# Mutating a nanobody against a DUF1488 protein

The target is a DUF1488 domain-containing protein from Pseudomonadota.

Target sequence: MTFRGDCKIEVSAYEISPNAWRAEVSILRVSDGEILLPRTTVRESINTYSNAGTALEVARAYAEAMITAGQFDCSPA

Starting nanobody: DVQLQASGGGSVQAGGSLRLSCVASQNVSSFFVVGWYRQVPGSQRERVALIALGLPSYAGSVEGRFTISRDNAKNSIYLQMNNLKPEDSAVYYCRAISFDDYWGQGTQVTVSS

The two are predicted to dock like this:
Amino acid sequence: MTFRGDCKIEVSAYEISPNAWRAEVSILRVSDGEILLPRTTVRESINTYSNAGTALEVARAYAEAMITAGQFDCSPA
Amino acid sequence: DVQLQASGGGSVQAGGSLRLSCVASQNVSSFFVVGWYRQVPGSQRERVALIALGLPSYAGSVEGRFTISRDNAKNSIYLQMNNLKPEDSAVYYCRAISFDDYWGQGTQVTVSS
């Protein structure tokens, strides 16, 4: 569970076949509970990773990059 | 089969600057995440700066002082480190992630007060 400003980043990973993991991410604003990014696969194309840790790291990195780029309003409502 | 070669570390006084480089043996544009981590002895590696979806992100302790960049033509990833503090002293490792993840062998940064 990771916070950037008023944004809470949640990541999850699941195995779709042996040694093939996918990652999902969601972002909500803590102050009002607004869902800024609903649960979304990290990329449109089905990308897989060899283990859960790698998948989680990619999902977290993508969310933090999007927030840093200003794609979501992480100021308190 | 992916090799990452980190360089550019050294010794500087607090307030100084260094630029780290990491050269990949394959096209850096093919990785989903590239970036830099650092480690002091006895601690886990910690994230410093990453590029994901073409967008940079930074650990809070370095934001505003460090800048990560990528040069696809040179298959290289850079970390510009300004206003260095003794707390930045560590071995810095570059990392690249596709299906698997890959690590460079590290470059030492030492900041003296």
């Amino acid at each position: 569970m990771t916070f950037r400003g008023d944004c809470k980043i949640e990541v999850s990973a699941y195995e779709i076949s042996p040694n093939a993991w996918r990652a999902e991410v969601s972002i909500l604003r803590v102050s009002d509970g607004e869902i800024l990014l609903p649960r979304t696969t990290v990329r449109e194309s089905i990308n897989t990773y060899s283990n859960a840790g790698t998948a989680l790291e990619v999902a977290r990195a993508y969310a933090e990059a999007m927030i840093t780029a200003g794609q979501f309003d992480c100021s308190p409502a | 089969d992916v090799q990452l070669q980190a360089s550019g570390g050294g010794s500087v006084q607090a307030g100084g600057s260094l630029r780290l480089s990491c050269v990949a043996s394959q096209n850096v544009s093919s990785f989903f995440v590239v970036g830099w981590y650092r480690q002091v002895p006895g601690s886990q590696r910690e994230r410093v700066a990453l590029i994901a979806l073409g967008l940079p992100s930074y650990a809070g302790s370095v934001e505003g002082r460090f800048t990560i960049s990528r040069d696809n033509a040179k298959n290289s990833i850079y970390l510009q480190m300004n206003n260095l503090k003794p707390e930045d002293s560590a071995v810095y490792y570059c990392r690249a992630i596709s299906f698997d993840d890959y690590w460079g062998q590290g470059t030492q940064v030492t900041v003296s007060s």

All structures and binding effects described here are computed predictions, not laboratory measurements.

## L50N and Y58L

What follows from L50N and Y58L in the binder's CDR2 loop, numbering sequentially along each chain?

Result: Predicted binding is about the same, so the starting nanobody remains the parent sequence. Binder Leu50 rests against target Ala61, which the polar Asn50 only grazes. Binder position 58 loses a faint contact with target Arg4. Neither original contact appears essential.

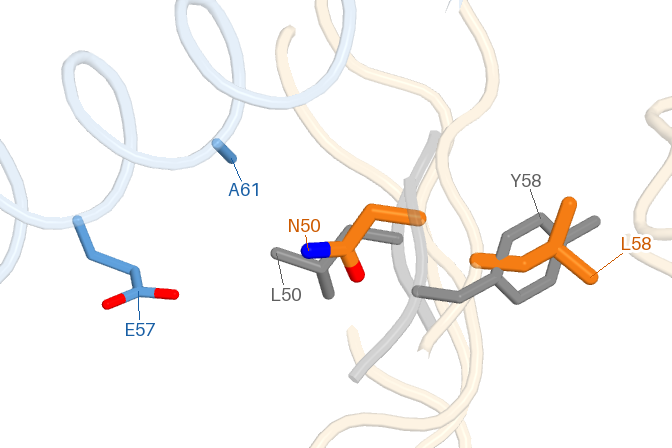
L50N and Y58L near target Glu57 and Ala61, with old side chains gray, new ones orange and target residues blue. Here and below, any dashes link polar atoms that lie close in one sampled model; the text counts only contacts that most of the models share.

## S98E

How does S98E, an added negative charge in CDR3, affect binding?

Result: It is expected to hurt. Binder Ser98 only brushes target Thr48 and Tyr49, yet with glutamate the nanobody cannot be placed reliably. Those slight contacts do not explain the loss.

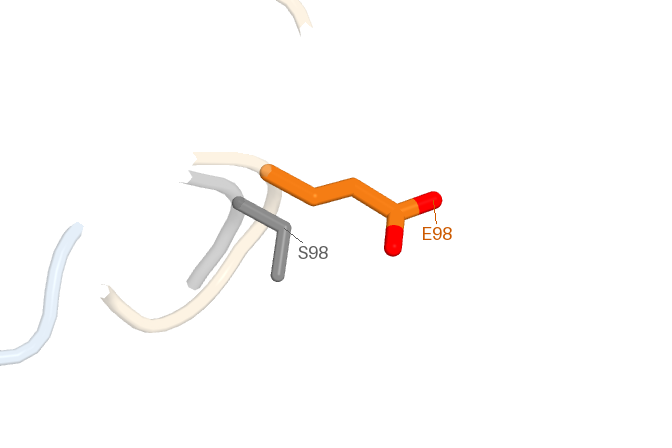
The binder's S98E mutation in close-up.

## S57F and F99D

What happens when S57F adds a ring to CDR2 and F99D removes one from CDR3?

Result: Predicted binding is weaker, with no dependable bound structure. In the parent sequence, Ser57 meets target Glu64 and Ala65, while Phe99 lies against target Thr48, Tyr49 and Ser50, sharing a backbone hydrogen bond with the last. Aspartate probably cannot replace that ring's packing, though either mutation could be responsible.

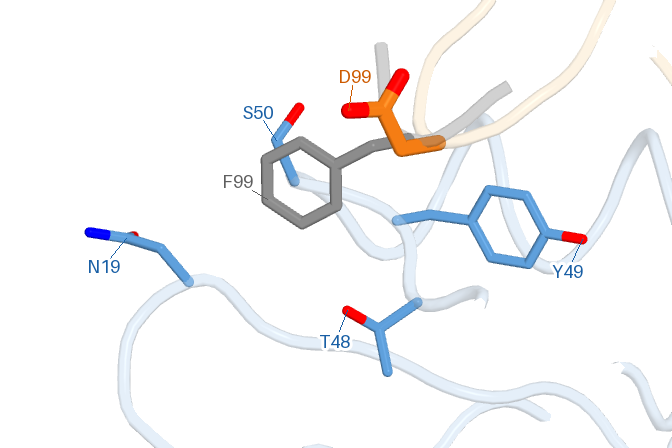
F99D beside target Asn19, Thr48, Tyr49 and Ser50.

## V33I and S98M

V33I in CDR1 and S98M in CDR3 both enlarge a side chain. How does this candidate fare?

Result: The pair is predicted to diminish binding and leaves the binding mode uncertain. Binder Val33 sits against Val58 and Ala61 on the target helix, where isoleucine may lack room. Alternatively, binder position 98 may favor its small serine, as the glutamate candidate also suggests.

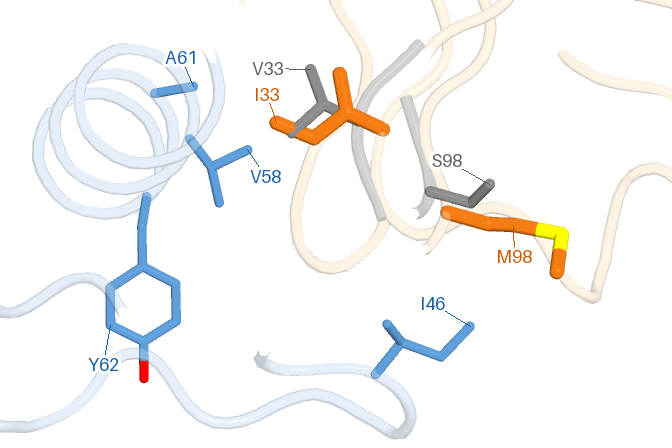
V33I and S98M with target Ile46, Val58, Ala61 and Tyr62.

## L55A

What does shortening a CDR2 side chain through L55A do?

Result: This mutation is expected to hurt binding. Binder Leu55 covers target Ala65, Met66 and Ala69, a nonpolar patch on the helix. No reliable complex emerges with alanine, whose single methyl group is probably too short to cover it.

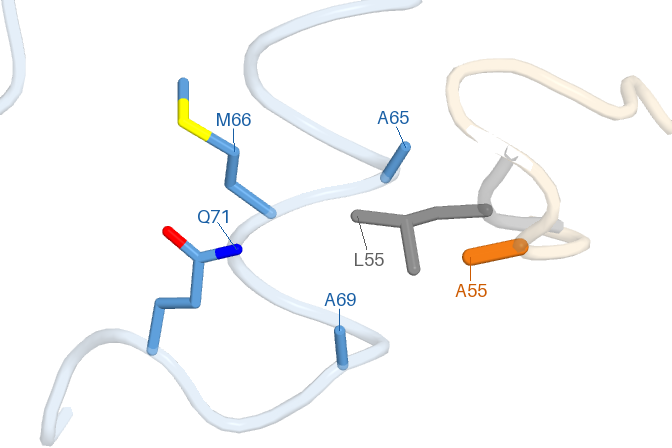
L55A with target Ala65, Met66, Ala69 and Gln71.

## I97G

What if I97G removes a CDR3 side chain altogether?

Result: Predicted binding is weaker, and the nanobody's placement becomes uncertain. Binder Ile97 makes hydrophobic contact with target Val58. Glycine has nothing to offer that surface and may also loosen the loop.

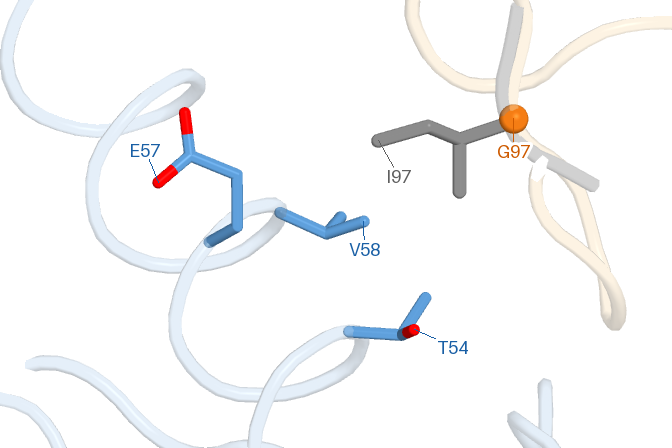
I97G overlaid on the earlier pose, with target Thr54, Glu57 and Val58.

## Y58G and I97F

How does binding respond to Y58G in CDR2 together with I97F in CDR3?

Result: The combination is predicted to diminish it, and no clear pose emerges. Phenylalanine may be too bulky where binder Ile97 meets target Val58. Binder Tyr58 hardly reaches target Arg4, but glycine there could unsettle the backbone, so the cause remains open.

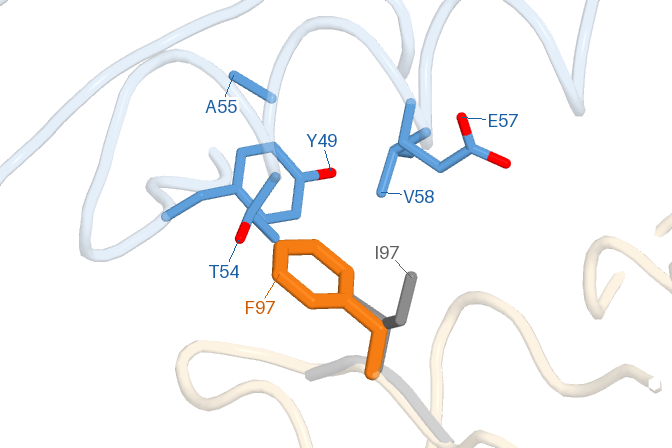
I97F overlaid on the earlier pose, near target Tyr49, Thr54, Glu57 and Val58.

## L50Y and D101K

This candidate combines L50Y in CDR2 with the charge reversal D101K in CDR3. What is the effect?

Result: Weaker binding is predicted, without a trustworthy view of the new contacts. Tyrosine may fit poorly where binder Leu50 touches target Ala61. Lysine, meanwhile, cannot accept a hydrogen bond as binder Asp101 presumably does from target Thr54.

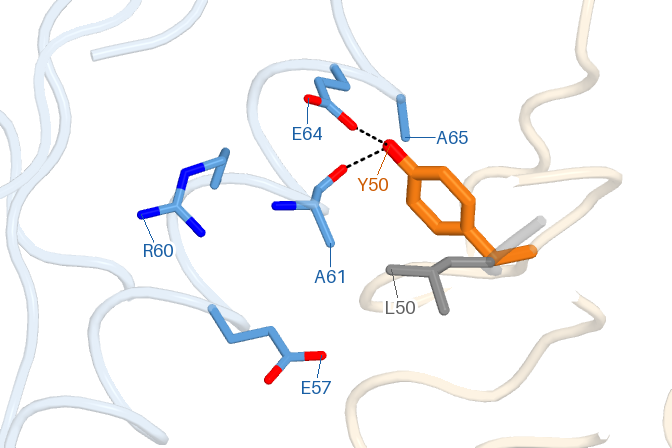
L50Y among target Glu57, Arg60, Ala61, Glu64 and Ala65.

## F32L and L55H

What comes of F32L in CDR1 with L55H in CDR2?

Result: Predicted binding is essentially unchanged, and the parent sequence stays. Binder Phe32 contacts target Asn47 and Tyr49, whereas leucine contacts Glu44, Ile46 and Tyr49. Binder His55 keeps target Ala65 and Ala69 but loses Met66, and binder Asp101 adds packing against target Thr54. Both mutations may be tolerated, or their effects may cancel.

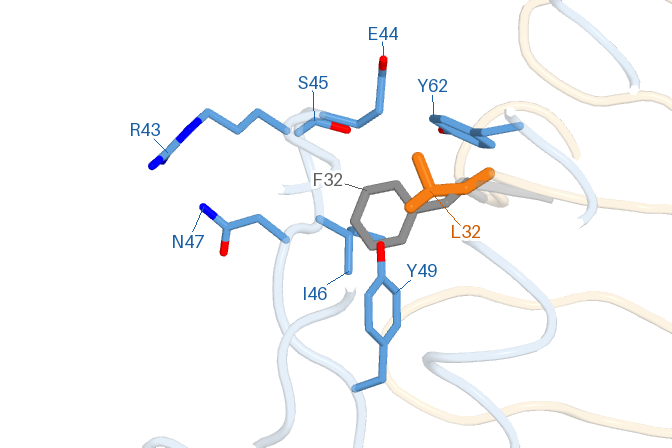
F32L near target Glu44, Ile46, Asn47 and Tyr49.

## L55Y and I97F

How do two new aromatic rings, from L55Y in CDR2 and I97F in CDR3, fare?

Result: They are expected to hurt. Binder Leu55 and Ile97 fit against the target helix, around Ala65 and Val58 respectively, while the rings yield no convincing complex. I97F now appears in two candidates with weaker predicted binding, which casts suspicion on it without isolating it.

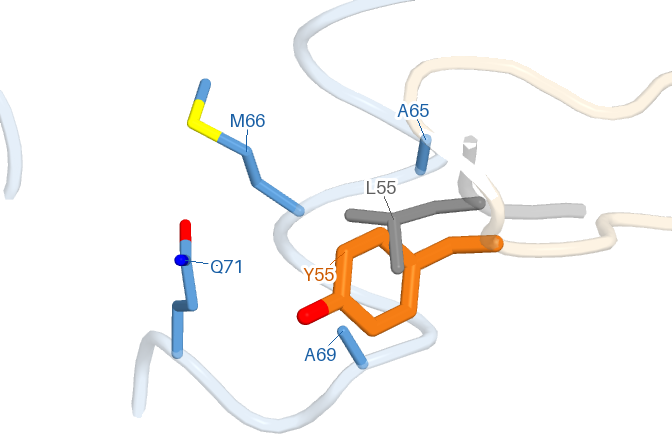
L55Y beside target Ala65, Met66, Ala69 and Gln71.

## D101E

D101E lengthens a CDR3 side chain while keeping its charge. Does that matter?

Result: Yes, predicted binding is weaker. Binder Asp101 hydrogen-bonds to target Thr54, and with glutamate the bound arrangement is uncertain. The extra methylene may misalign that bond or bring the charge nearer to target Glu57.

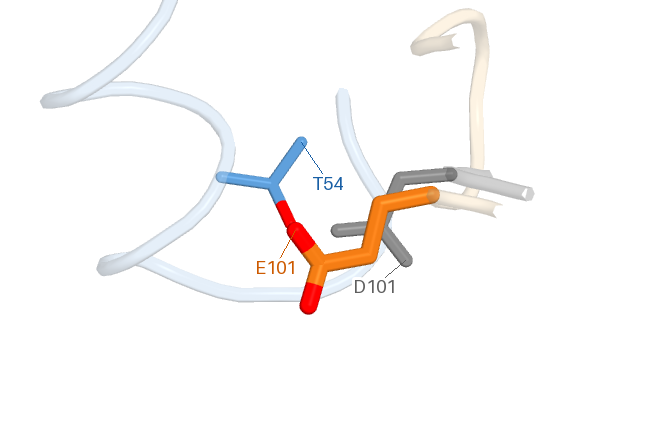
D101E next to target Thr54.

## L55I and R95K

What do the conservative mutations L55I in CDR2 and R95K in CDR3 do?

Result: They are predicted to boost binding, and this candidate becomes the parent sequence. Binder Arg95 scarcely reaches target Glu57, but Lys95 forms a salt bridge with it. Binder Ile55 keeps target Ala65 and Ala69 while trading Met66 for Thr68.

Elsewhere, binder Ile97 gains contact with target Glu57, binder Asp101 comes near that same negative charge, and binder Phe32 leaves target Asn47. The salt bridge is a plausible source of the gain, although the two mutations are not separated.

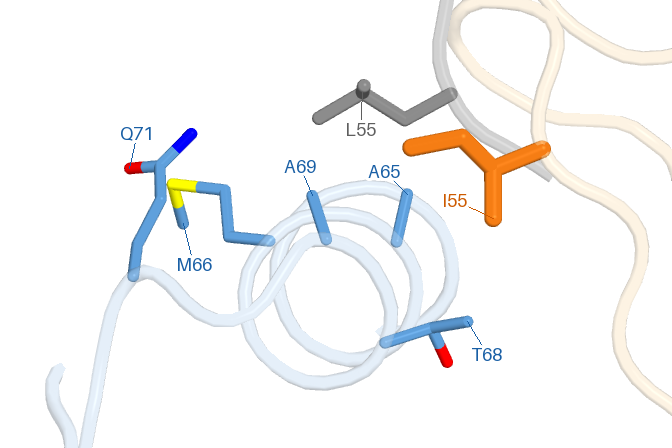
L55I with target Ala65, Met66, Thr68 and Ala69.

## A52L and I97V

What happens if A52L enlarges a CDR2 residue while I97V trims one in CDR3?

Result: Predicted binding is much weaker, with no reliable pose. Binder Ala52 lies against target Ala61, probably leaving little room for leucine. Valine may also give up some of binder Ile97's contact with target Glu57 and Val58.

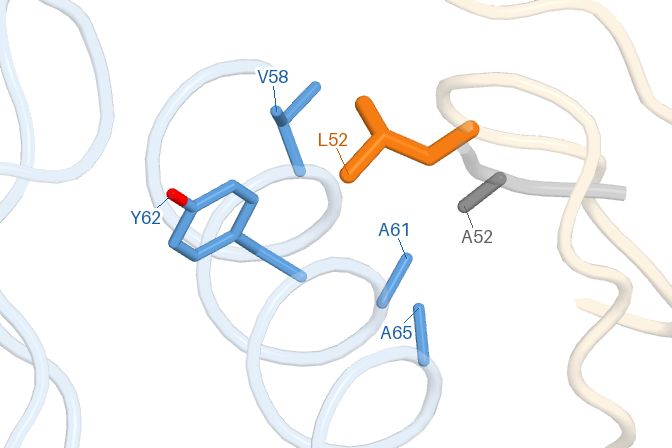
A52L facing target Val58, Ala61, Tyr62 and Ala65.

## F32Q and L50R

F32Q in CDR1 and L50R in CDR2 replace hydrophobic residues with polar ones. How does binding respond?

Result: The pair is expected to help, and both join the parent sequence. Binder Phe32, by now resting on target Val58 and Tyr62, gives way to a glutamine that packs against target Ile46 and Tyr49. Its amide hydrogen-bonds to the target's Ile46 backbone, Tyr49 and Tyr62.

Where binder Leu50 only skims target Ala61, Arg50 lies across it and forms salt bridges with target Glu57 and Glu64. These acids share a helix face, which seems to suit a long, positive side chain. Either mutation, or both, may supply the gain.

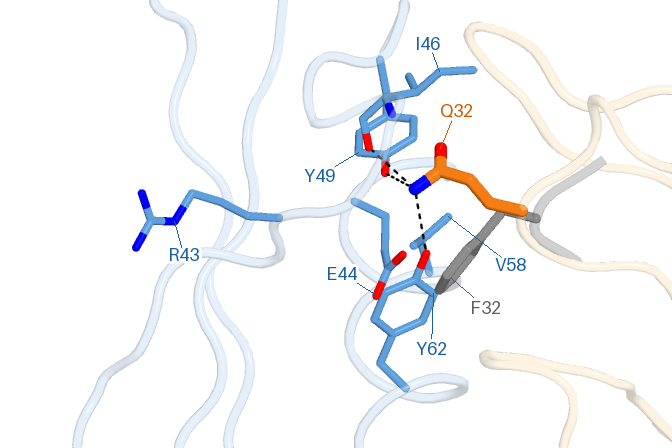
F32Q among target Glu44, Ile46, Tyr49, Val58 and Tyr62.

## Q32F and K95R

What if Q32F and K95R restore the starting residues at these CDR1 and CDR3 positions?

Result: The reversal is predicted to diminish binding. Binder Phe32 touches target Glu44, Ile46 and Tyr49 but lacks glutamine's hydrogen bonds. Binder Arg95 retains lysine's salt bridge to target Glu57, and binder Asp101 is no longer close to that acid. The lost hydrogen bonds are thus the likelier cause, though this is not isolated.

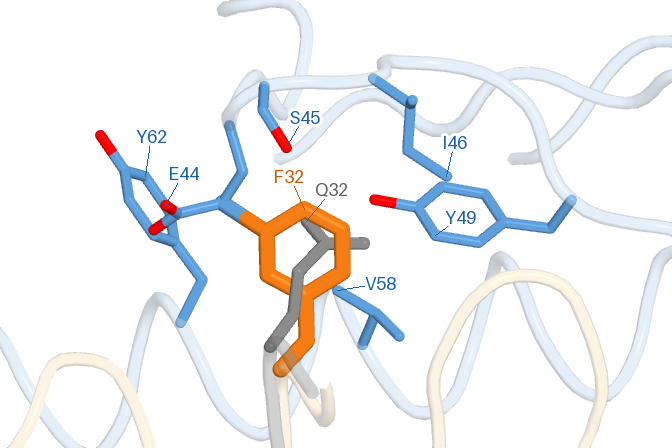
Q32F near target Glu44, Ile46, Tyr49 and Tyr62.

## S57T

What does one extra methyl group, from S57T in CDR2, do?

Result: Predicted binding is stronger, and the parent sequence takes on this mutation. Binder Ser57 only brushes target Glu64 and Thr68, while threonine settles against both. The methyl probably fills a small gap without sacrificing the polar hydroxyl.

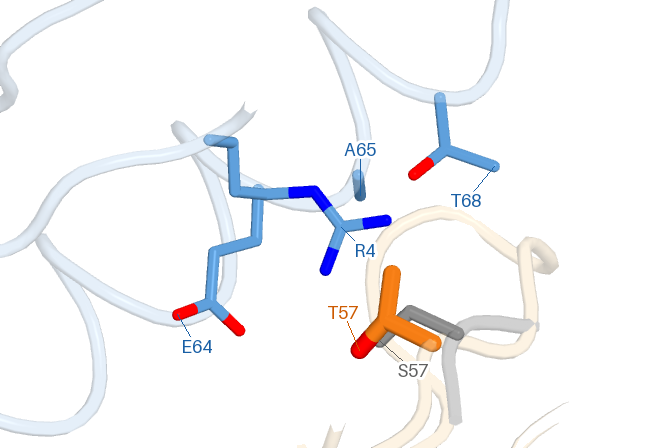
S57T with target Arg4, Glu64, Ala65 and Thr68.

## S98P and D101N

Within CDR3, S98P constrains the backbone and D101N removes a charge. What is the net effect?

Result: This candidate is expected to hurt binding greatly. Binder Ser98's light contacts with target Ile46 and Tyr49 vanish, as does the proximity of binder Asp101 to target Glu57. Neither replacement touches the target consistently.

Binder Asp100 gains a hydrogen bond to target Thr54, but binder Gln32 loses its bond to the target's Ile46 backbone, and binder Leu53 and Thr57 leave target Glu44 and Thr68. A reshaped loop may shift the whole interface, outweighing any relief from repulsion.

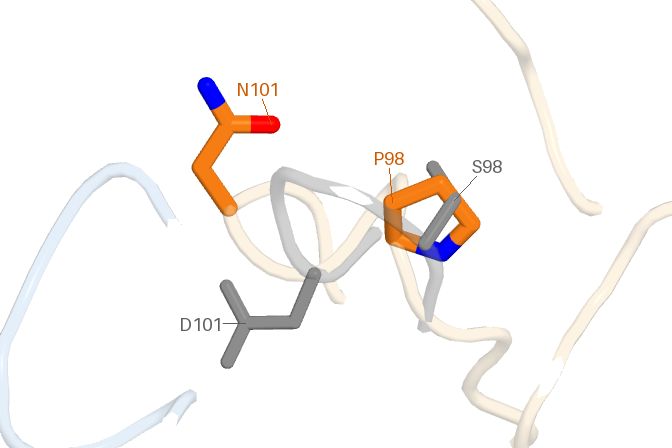
D101N and S98P, with the earlier binder overlaid on the new pose.

## A52Y and I97S

How does a candidate with A52Y in CDR2 and I97S in CDR3 compare?

Result: Far weaker binding is predicted. Binder Tyr52 adds target Ala65 to alanine's contacts with Ala61 and Tyr62, but binder Ser97 loses isoleucine's packing against target Glu57 and Val58, merely grazing Thr54 and Glu57.

Although binder Arg50 and Phe99 gain hydrogen bonds, Gln32 loses those to target Ile46 and Tyr62, and binder Leu53 leaves target Glu44. Tyrosine may wedge the surfaces apart while serine leaves a hydrophobic spot uncovered.

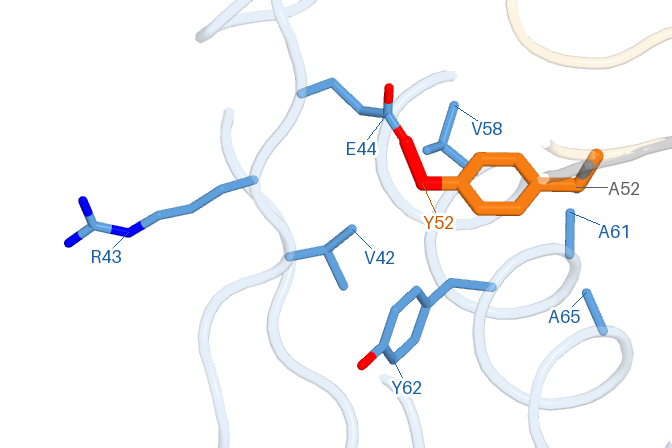
A52Y near target Glu44, Val58, Ala61, Tyr62 and Ala65.

## Y58H

What does the smaller ring of Y58H do in CDR2?

Result: Predicted binding holds about level, and the mutation is not kept. Binder Tyr58 has only a glancing contact with target Arg4, and histidine has no lasting one, consistent with a peripheral position.

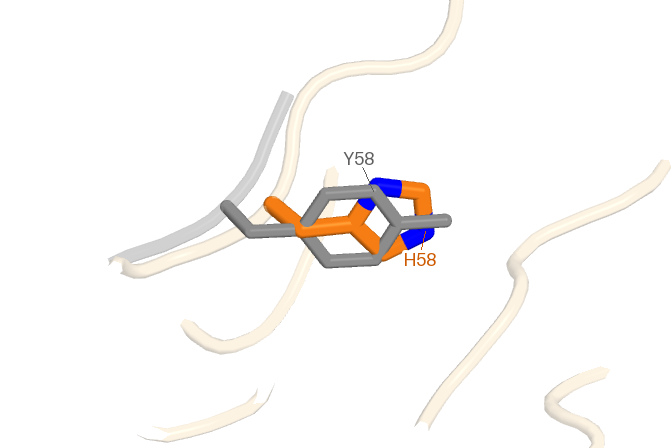
The binder's Y58H mutation in close-up.

## F32Q, L50R, L55I, S57T and R95K together

The best design carries these five mutations, and its predicted binding is far stronger than the starting nanobody's, with a confidently modelled interface.

Final sequence: DVQLQASGGGSVQAGGSLRLSCVASQNVSSFQVVGWYRQVPGSQRERVARIALGIPTYAGSVEGRFTISRDNAKNSIYLQMNNLKPEDSAVYYCKAISFDDYWGQGTQVTVSS

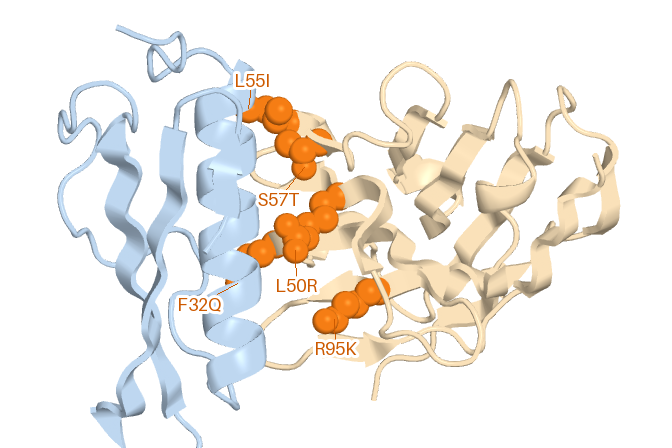
The final complex, with the target pale blue, the binder pale orange and the mutated side chains as orange spheres.

Against this target, the predictions favor positive charges facing the helix's acids: binder Lys95 at target Glu57, binder Arg47 at target Glu64, and binder Arg50 spanning both, with binder Tyr37 hydrogen-bonding to Glu57. Along the same helix they favor small or medium side chains, namely binder Val33, Ala52, Leu53, Ile55, Thr57 and Ile97. At the target loop from Ile46 to Ser50, they favor hydrogen bonding from binder Gln32 and Asp100, along with the ring and backbone of Phe99.

They argue against the binder mutations L55A, I97G, S98E and D101E, each tested alone. Bulk at binder position 52, other replacements for Ile97 and proline at 98 also look unfavorable, though that evidence comes only from paired mutations.